The target is Fe2+ transport system protein A from Methylacidiphilum: MTEEKKGRAERKTAISLAEAGIGSIFYVHSIEGSAVECHRLRELGFCEKAEVVKLAHGAMTVCLVCGSKLGLNKGLAKRIFVTSAKKDSAL

The starting binder is an antibody Fv: VH: QVQLVQSGAEVKKPGASVKVSCKASGYTFRVDFMNWVRQAPGQGLEWMGEIYWSKGKPYYDEKFQGRVTMTRDTSISTAYMELSRLRSDDTAVYYCARQIYVRDQSYIYWGQGTTVTVSS VL: DIQMTQSPSFLSASVGDRVTITCRASQSINSELAWYQQKPEKAPKRLIYKASSLESGVPSRFSGSGSGTEFTLTISSLQPEDFATYYCQQYLTMTWTFGQGTKLEIK

Predicted structure:
Amino acid sequence: MTEEKKGRAERKTAISLAEAGIGSIFYVHSIEGSAVECHRLRELGFCEKAEVVKLAHGAMTVCLVCGSKLGLNKGLAKRIFVTSAKKDSAL
Amino acid sequence: QVQLVQSGAEVKKPGASVKVSCKASGYTFRVDFMNWVRQAPGQGLEWMGEIYWSKGKPYYDEKFQGRVTMTRDTSISTAYMELSRLRSDDTAVYYCARQIYVRDQSYIYWGQGTTVTVSS
Amino acid sequence: DIQMTQSPSFLSASVGDRVTITCRASQSINSELAWYQQKPEKAPKRLIYKASSLESGVPSRFSGSGSGTEFTLTISSLQPEDFATYYCQQYLTMTWTFGQGTKLEIK
């Protein structure tokens, strides 16, 4: 994500998947963590701009990503950041 | 409103297959799962699997893996559940149940049920 | 898989009684629990979702409580039309799991 692209997305509110509401479609903005952890999350489908839907939260966050349901512990869900905008400032 | 109408009762021989349909009416939703649940006579509810409507991607309970196929046809708003290699203990009422997620809520709608009888 | 255990399996009570049905999950399901009522030859009807949220059109004598692993359905004043079988159901994980059911008979 470049400085220019981040600037254009500044109007979007990026929240963690842990904070996201259930049933709305979100898009992956960024992932926090070590290089190993980030690589693992990307292999699970959490690539930039990937479509994500949260289905449940609590001790386990259940989400839909790449057409599959996936359970995440709370720590992982806190490190995946999403926006409600489809892509850049799509209106 | 959302309504689910299932195909009619079926009588099958052991070893055959059955394909039950479930036609949805009402609105189209982006986060939408069609579930299949069966109930043998005098028994409880048993989940068989789901299909994610948008992608047509199914997920099956392990008990039915290899015998069940769930599909959908978006052009006629209809989901299908096919169960192969039928046995007498597959005799049950088969329900479709649509789970929809909208604005921090999930909603569920049930079909009327389809009786499948497997006998020699 | 998460196992759901209901108790009691059978319950007989009189009109006007307060009735309590309990459901225990083998591991935490947050609050992702539903209660269903099923009458003979009918599809199940969801009464309660998210452990304590009452479905639209369900009489207020029905209530749900609990979180984590222990959940309760209460009917505050039993009516004749409440004769049915009741199921709890978890929907936290990728699979749905139903309790074995509680058959409620009215004396």
């Amino acid at each position: 994500m470049t400085e220019e692209k981040k600037g254009r997305a500044e109007r979007k509110t990026a929240i963690s998947l842990a904070e996201a509401g259930i049933g709305s479609i979100f898009y992956v903005h960024s992932i926090e963590g070590s290089a190993v952890e980030c690589h693992r999350l990307r292999e699970l489908g959490f690539c930039e701009k990937a479509e994500v839907v949260k289905l449940a939260h609590g001790a386990m966050t259940v989400c839909l990503v790449c057409g599959s349901k996936l359970g995440l512990n709370k720590g992982l869900a806190k490190r995946i950041f999403v926006t409600s905008a489809k892509k850049d400032s799509a209106l | 409103q959302v309504q689910l109408v299932q195909s009619g009762a079926e009588v099958k021989k052991p070893g055959a297959s059955v394909k039950v349909s479930c036609k949805a009416s009402g609105y189209t939703f982006r986060v939408d799962f069609m579930n299949w649940v069966r109930q043998a006579p005098g028994q409880g509810l048993e989940w068989m699997g789901e299909i994610y409507w948008s992608k047509g991607k199914p997920y099956y309970d392990e008990k039915f893996q290899g015998r069940v196929t769930m599909t959908r046809d978006t052009s006629i708003s209809t989901a299908y559940m096919e169960l192969s290699r039928l046995r007498s203990d597959d005799t049950a009422v088969y329900y479709c149940a649509r789970q929809i997620y909208v604005r921090d809520q999930s909603y569920i709608y049930w079909g009327q049920g389809t009786t499948v009888t497997v006998s020699s | 898989d998460i196992q759901m255990t209901q108790s009691p399996s059978f319950l007989s009570a009189s009109v006007g009684d307060r009735v309590t049905i309990t459901c225990r999950a083998s591991q935490s399901i947050n609050s992702e629990l539903a209660w269903y009522q099923q009458k003979p030859e009918k599809a199940p009807k969801r009464l309660i979702y998210k452990a304590s949220s009452l479905e639209s059109g369900v009489p207020s004598r029905f209530s749900g409580s609990g979180s984590g692993t222990e959940f309760t359905l209460t009917i505050s004043s039993l009516q004749p039309e409440d004769f049915a079988t009741y199921y709890c159901q978890q929907y936290l994980t990728m699979t749905w799991t139903f309790g074995q059911g509680t058959k409620l008979e009215i004396k």

The site spans the target's strands around L55, L64 and K69, plus its loops at G21–I25 and G58–M60. Binder residues are marked heavy or light and numbered sequentially along each chain; unmarked residues are the target's. Every structure and effect on binding described here is computed rather than measured. The baseline is the best design so far, initially the starting one.

## Design 1

Q: Heavy R103 grazes I22, and light L92 rests against V62. What does heavy R103→E / light L92→S do?

A: The modelled interaction gets stronger, and both edits enter the baseline. Heavy E103 stays peripheral, while light S92 meets G58 and hydrogen-bonds to the backbones of A59 and M60, which light N30 releases. A small residue probably suits this loop, though neither edit is tested alone.

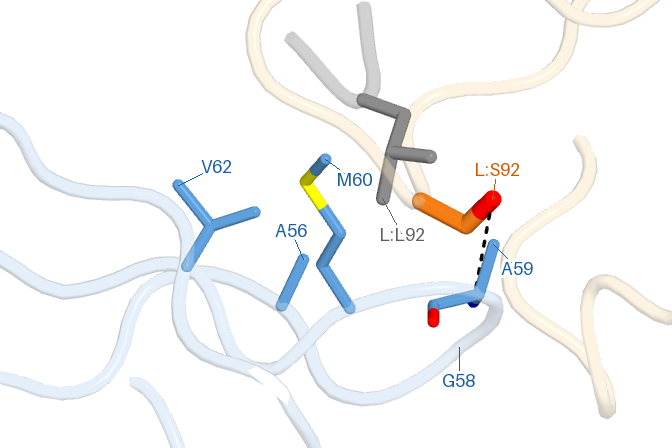
Light L92→S, old side chain gray and new orange, with target G58, A59, M60 and V62 in blue. Each close-up shows one of several predicted models, with close polar atoms joined by dashes; a bond that most other predictions lack is treated as absent in the text.

## Design 2

Q: Heavy E50 forms a salt bridge with K69, while heavy D104 skims I22 and S24. How does heavy E50→R / heavy D104→S fare?

A: The modelled interaction is much weaker, with no reliable placement of the antibody. Arginine puts a positive charge opposite K69, probably turning attraction into repulsion.

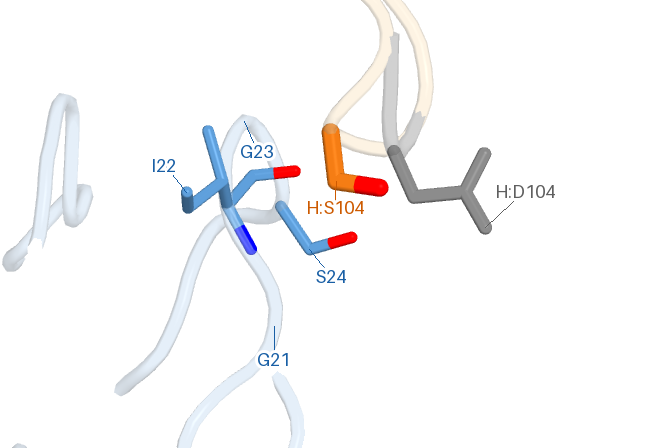
Heavy D104→S, overlaid on the baseline pose near target I22 and S24.

## Design 3

Q: Heavy Y52 lies against L64 and G67; light E32 contacts A56 and hydrogen-bonds to the H57 backbone. What follows from heavy Y52→N / light E32→R?

A: A far weaker modelled interaction, and an uncertain arrangement. Losing the aromatic packing, reversing the charge, or both could be responsible.

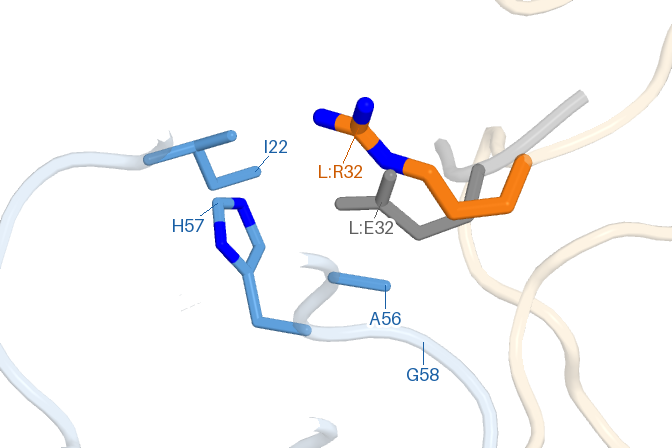
Light E32→R beside target A56, H57 and G58.

## Design 4

Q: Heavy Q105 brushes I22, and light S92 holds the G58–M60 loop. What about heavy Q105→Y / light S92→D?

A: The modelled interaction weakens sharply. Heavy Y105 finds no lasting contact. Light D92 bonds to the G58 and A59 backbones but not to M60, and light E32 and light T93 lose packing. Aspartate may unsettle the fit along this loop.

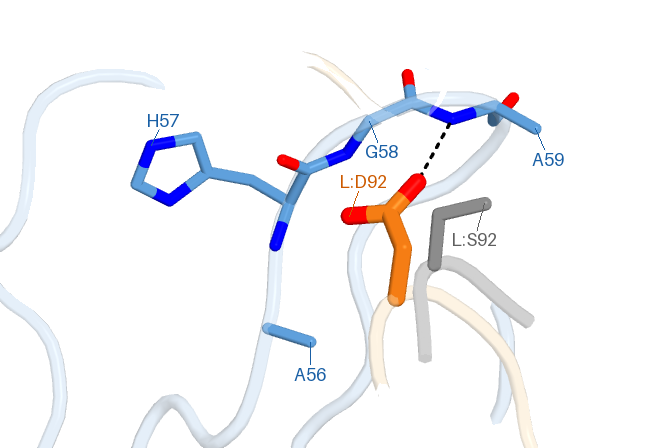
Light S92→D with target H57, G58 and A59.

## Design 5

Q: Light S28 lies at the fringe of G58 and A59, on the loop that light S92 bonds to. How does light S28→A / light S92→T compare?

A: It is far weaker in the model, with no dependable pose. Threonine adds only a methyl group, but branching so near the backbone may crowd the loop.

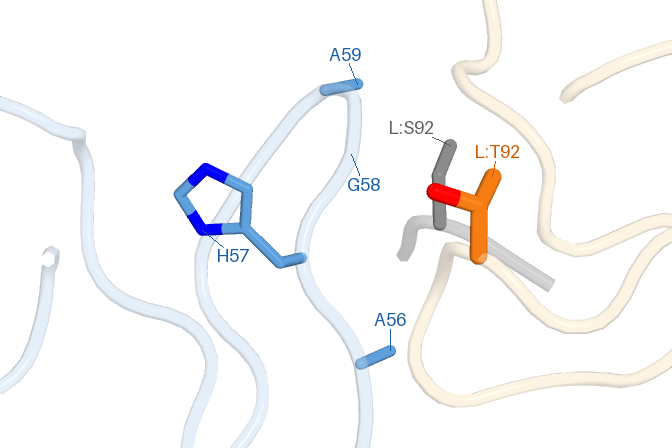
Light S92→T near target A56 through A59.

## Design 6

Q: Heavy Y101 covers I22, G23 and L55, while light S92 bonds to A59 and M60. What happens with heavy Y101→G / light S92→D?

A: The modelled interaction gets much weaker, and its geometry is unclear. Glycine removes an entire aromatic side chain, plausibly compounding any cost of the aspartate.

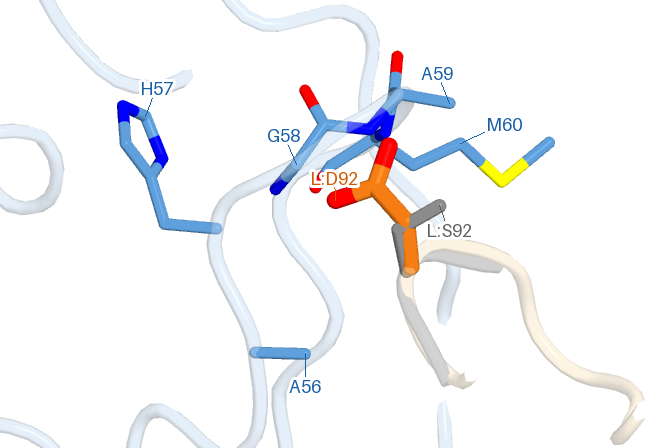
Light S92→D, overlaid on the baseline pose beside target G58, A59 and M60.

## Design 7

Q: With the same contacts at stake, around L55 and the G58–M60 loop, what does heavy Y101→L / light S92→E give?

A: Again the modelled interaction is far weaker, without a trustworthy pose. Leucine is hydrophobic but lacks tyrosine's broad ring, and glutamate may be too long for the space serine occupies.

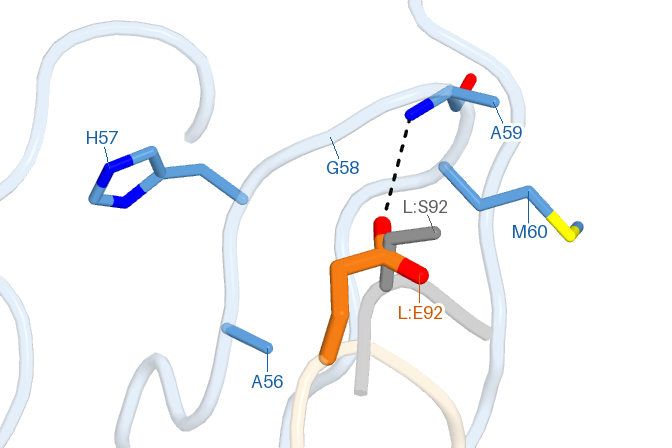
Light S92→E with target A56 through M60.

## Design 8

Q: Heavy E103 skims I22–S24, and light M94 lies along K69, L70 and G71. What comes of heavy E103→L / light M94→Y?

A: The modelled interaction weakens greatly, leaving no clear placement. A rigid ring may fit this strand less well than flexible methionine, although the leucine could also contribute.

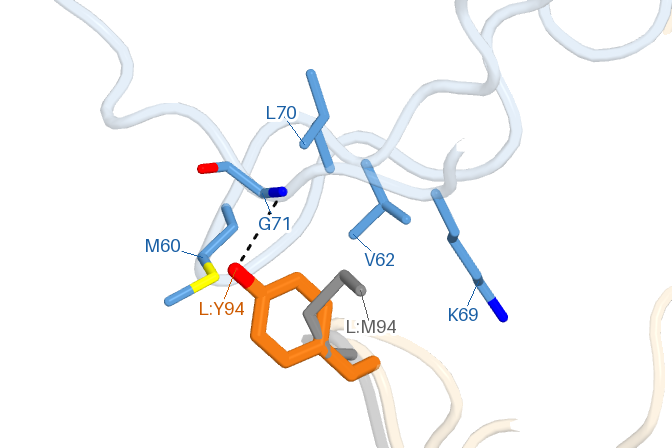
Light M94→Y beside target K69, L70 and G71.

## Design 9

Q: Heavy D104 only brushes I22 and S24, as light Y91 does A56. What is the effect of heavy D104→N / light Y91→R?

A: The modelled interaction strengthens, and both edits are carried forward. Heavy N104 makes a backbone-to-backbone hydrogen bond with I22, light R91 remains marginal at A56, and light E32 gains contact with G58. Since the new bond uses no side chain, the benefit may come from how the loops settle.

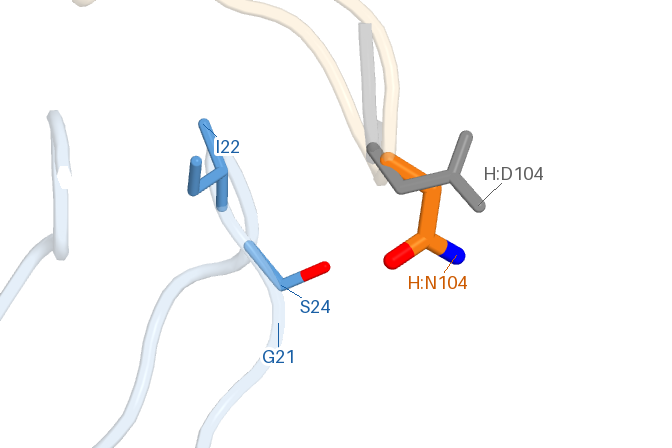
Heavy D104→N near target G21, I22 and S24.

## Design 10

Q: Heavy N104 now bonds to I22, while light E32 lies along A56–G58 and bonds to the H57 backbone. How does heavy N104→G / light E32→N do?

A: Its modelled interaction is much weaker. Heavy G104 loses the I22 bond, and light N32 keeps the H57 bond without the packing. Hydrogen bonds from light N30 to K74 and from the light S92 backbone to A59 also go. Glycine may loosen its loop, and asparagine may be too short.

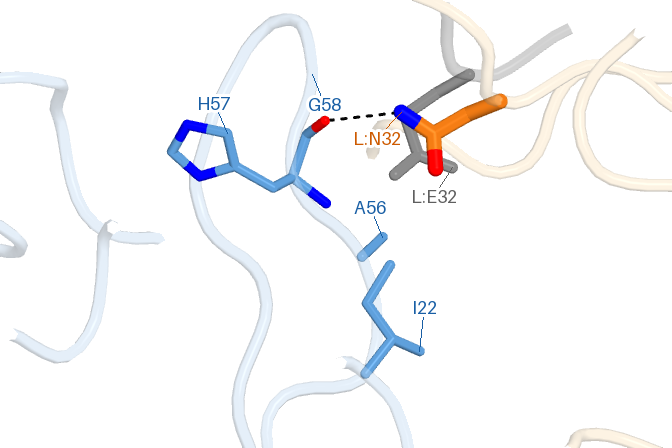
Light E32→N with target A56, H57 and G58.

## Design 11

Q: Heavy E103 sits at the edge of I22–S24, and light E32 offers both packing and a hydrogen bond at H57. What about heavy E103→Q / light E32→L?

A: The modelled interaction becomes far weaker. Heavy Q103 stays peripheral. Light L32 touches A56 and H57 but cannot make the side-chain bond, and light N30 loses K74. Together with design 10, this suggests that glutamate serves by doing both jobs.

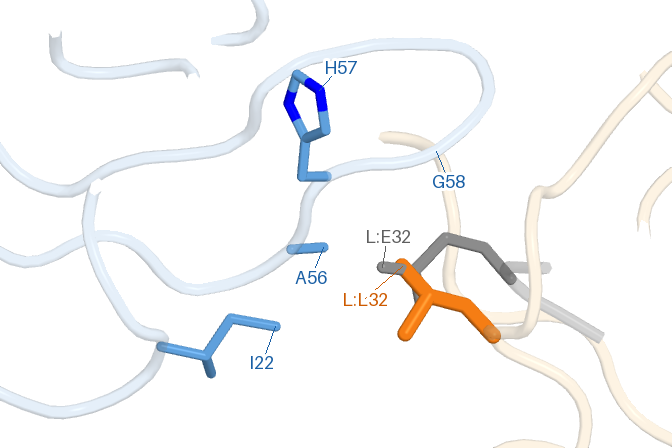
Light E32→L beside target A56, H57 and G58.

## Design 12

Q: Heavy F33 presses on L55, L64 and K69; light N30 touches G58 and hydrogen-bonds to K74 and the H57 backbone. What does heavy F33→H / light N30→L do?

A: It weakens the modelled interaction. Heavy H33 loses K69, and light L30 keeps only G58. Light M94 gains a backbone bond to K69, while light S92 loses one to A59. The smaller, more polar ring may suit this leucine patch less well, but the edits' effects are not separated.

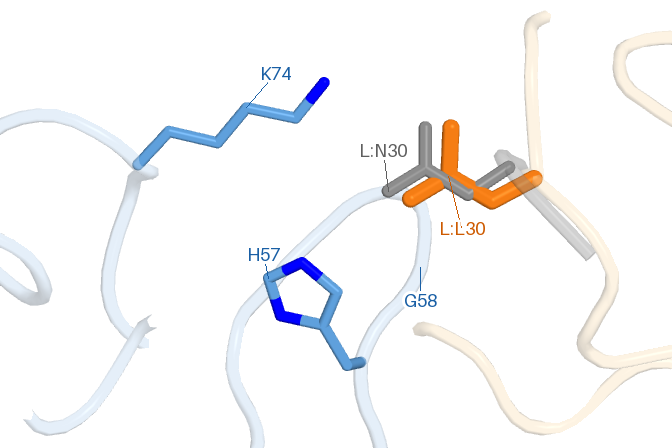
Light N30→L near target H57, G58 and K74.

## Design 13

Q: Heavy E50 pairs with K69, and light S92 bonds to A59 and M60. Where does heavy E50→G / light S92→V lead?

A: To a much weaker modelled interaction with no settled pose. Glycine cannot form the salt bridge, and valine is branched and lacks serine's hydroxyl, so both sites probably suffer.

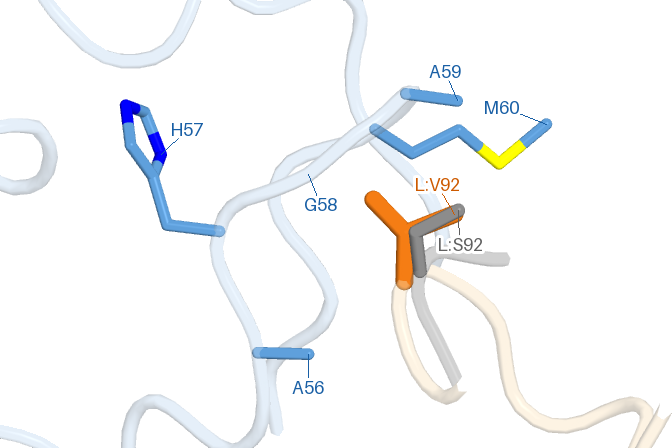
Light S92→V, overlaid on the baseline pose with target G58, A59 and M60.

## Design 14

Q: Heavy Q105 hardly reaches I22, whereas light S92 nestles against G58–M60. How does heavy Q105→Y / light S92→Y turn out?

A: The modelled interaction is far weaker, and the antibody cannot be placed with confidence. Tyrosine is probably too bulky for such a close approach to the target's backbone at A59.

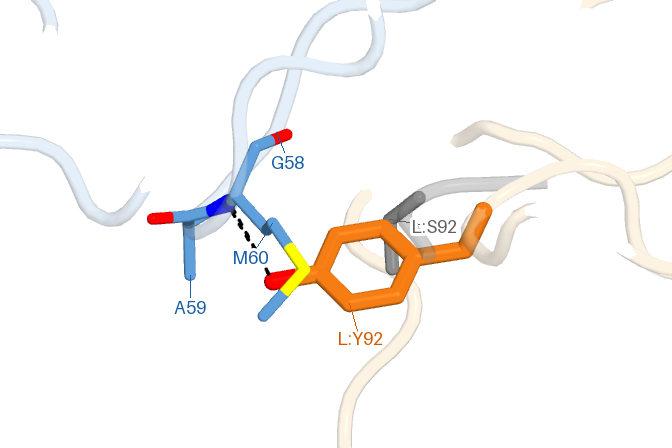
Light S92→Y beside target G58, A59 and M60.

## Design 15

Q: Light N30 and light E32 both bond to the H57 backbone, and the former also reaches K74. What happens with light N30→D / light E32→N?

A: The modelled interaction weakens greatly. Light D30 keeps only its G58 contact and light N32 only its H57 bond, while light S92 loses packing and one bond to A59. These neighboring contacts seem to depend on one another.

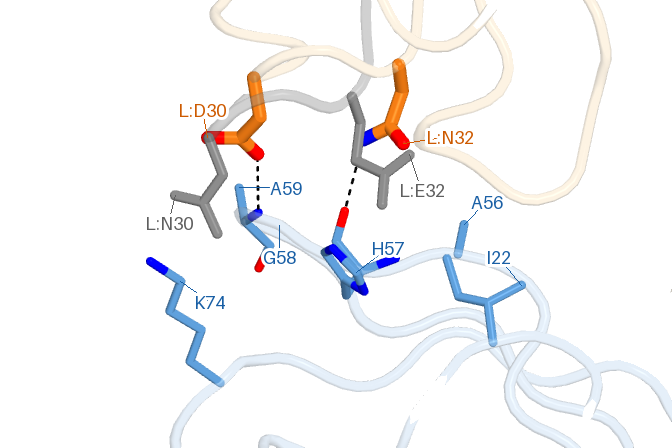
Light N30→D / light E32→N with target H57, G58, A59 and K74.

## Design 16

Q: Heavy E103 grazes I22–S24, and light N30 bonds to H57 and K74. What does heavy E103→P / light N30→L give?

A: A stronger modelled interaction, so both edits join the baseline. Heavy P103 still only grazes its loop, and light L30 trades hydrogen bonds for packing against H57 and G58. Heavy Y101 loses I22, and light S92 loses one bond to A59. The contacts do not explain the gain; proline may stiffen the heavy chain's third binding loop.

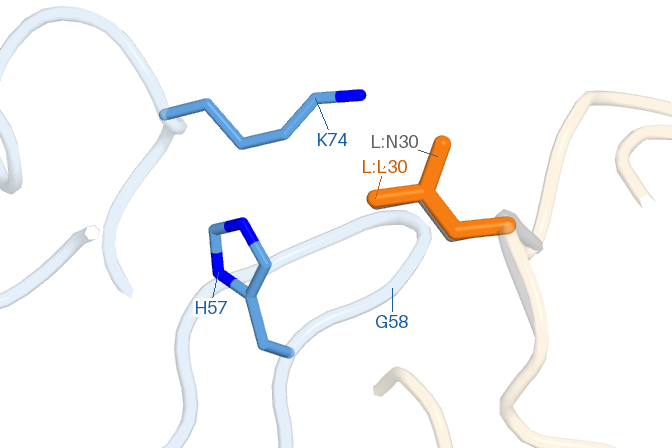
Light N30→L with target H57, G58 and K74.

## Design 17

Q: Light S92 bonds to A59 and M60, and light T93 leans on M60. How does light S92→N / light T93→M compare?

A: The modelled interaction gets much weaker. Light M93 still touches M60, but light N92 bonds to G58 and A59 and misses the M60 backbone. Aspartate does likewise in design 4, suggesting that the M60 bond matters.

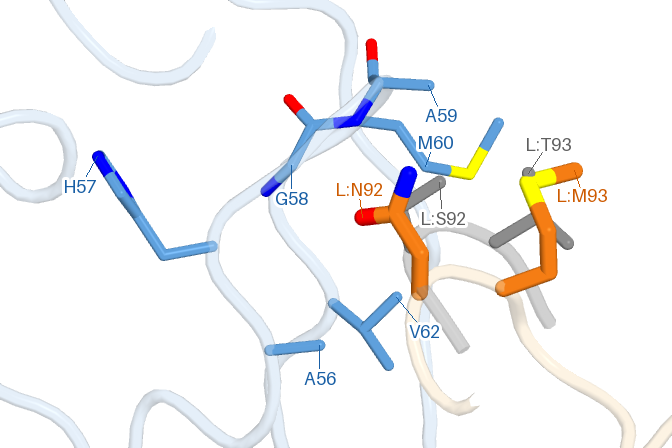
Light S92→N / light T93→M near target G58, A59, M60 and V62.

## The overall result

The best is design 16: VH: QVQLVQSGAEVKKPGASVKVSCKASGYTFRVDFMNWVRQAPGQGLEWMGEIYWSKGKPYYDEKFQGRVTMTRDTSISTAYMELSRLRSDDTAVYYCARQIYVPNQSYIYWGQGTTVTVSS VL: DIQMTQSPSFLSASVGDRVTITCRASQSILSELAWYQQKPEKAPKRLIYKASSLESGVPSRFSGSGSGTEFTLTISSLQPEDFATYYCQQRSTMTWTFGQGTKLEIK

Relative to the start, it carries heavy R103→P / heavy D104→N / light N30→L / light Y91→R / light L92→S. Its modelled interaction is far stronger, and the interface is predicted with moderate confidence.

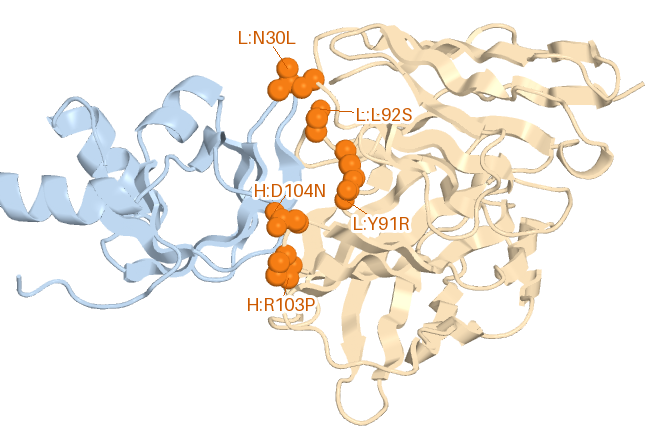
The whole final complex, target pale blue and binder pale orange, with side chains that differ from the start as orange spheres.

## What this target wants

Because the edits come in pairs, preferences at single positions are inferences. Along A56–M60, the predictions favor close packing and hydrogen bonds to the target's backbone: a small serine at light 92, and a glutamate at light 32 that both packs and bonds. Leucine fits light 30, at least alongside heavy P103.

Around L55 and L64 they favor aromatic rings at heavy F33, heavy Y52 and heavy Y101. At K69 they favor the negative charge of heavy E50, with flexible light M94 along the strand. Heavy N104 adds a backbone bond to I22.

The predictions argue against larger residues at light 92, removing or reversing the charge at heavy 50 or light 32, shrinking those aromatic side chains, and placing a bulky ring at light 94.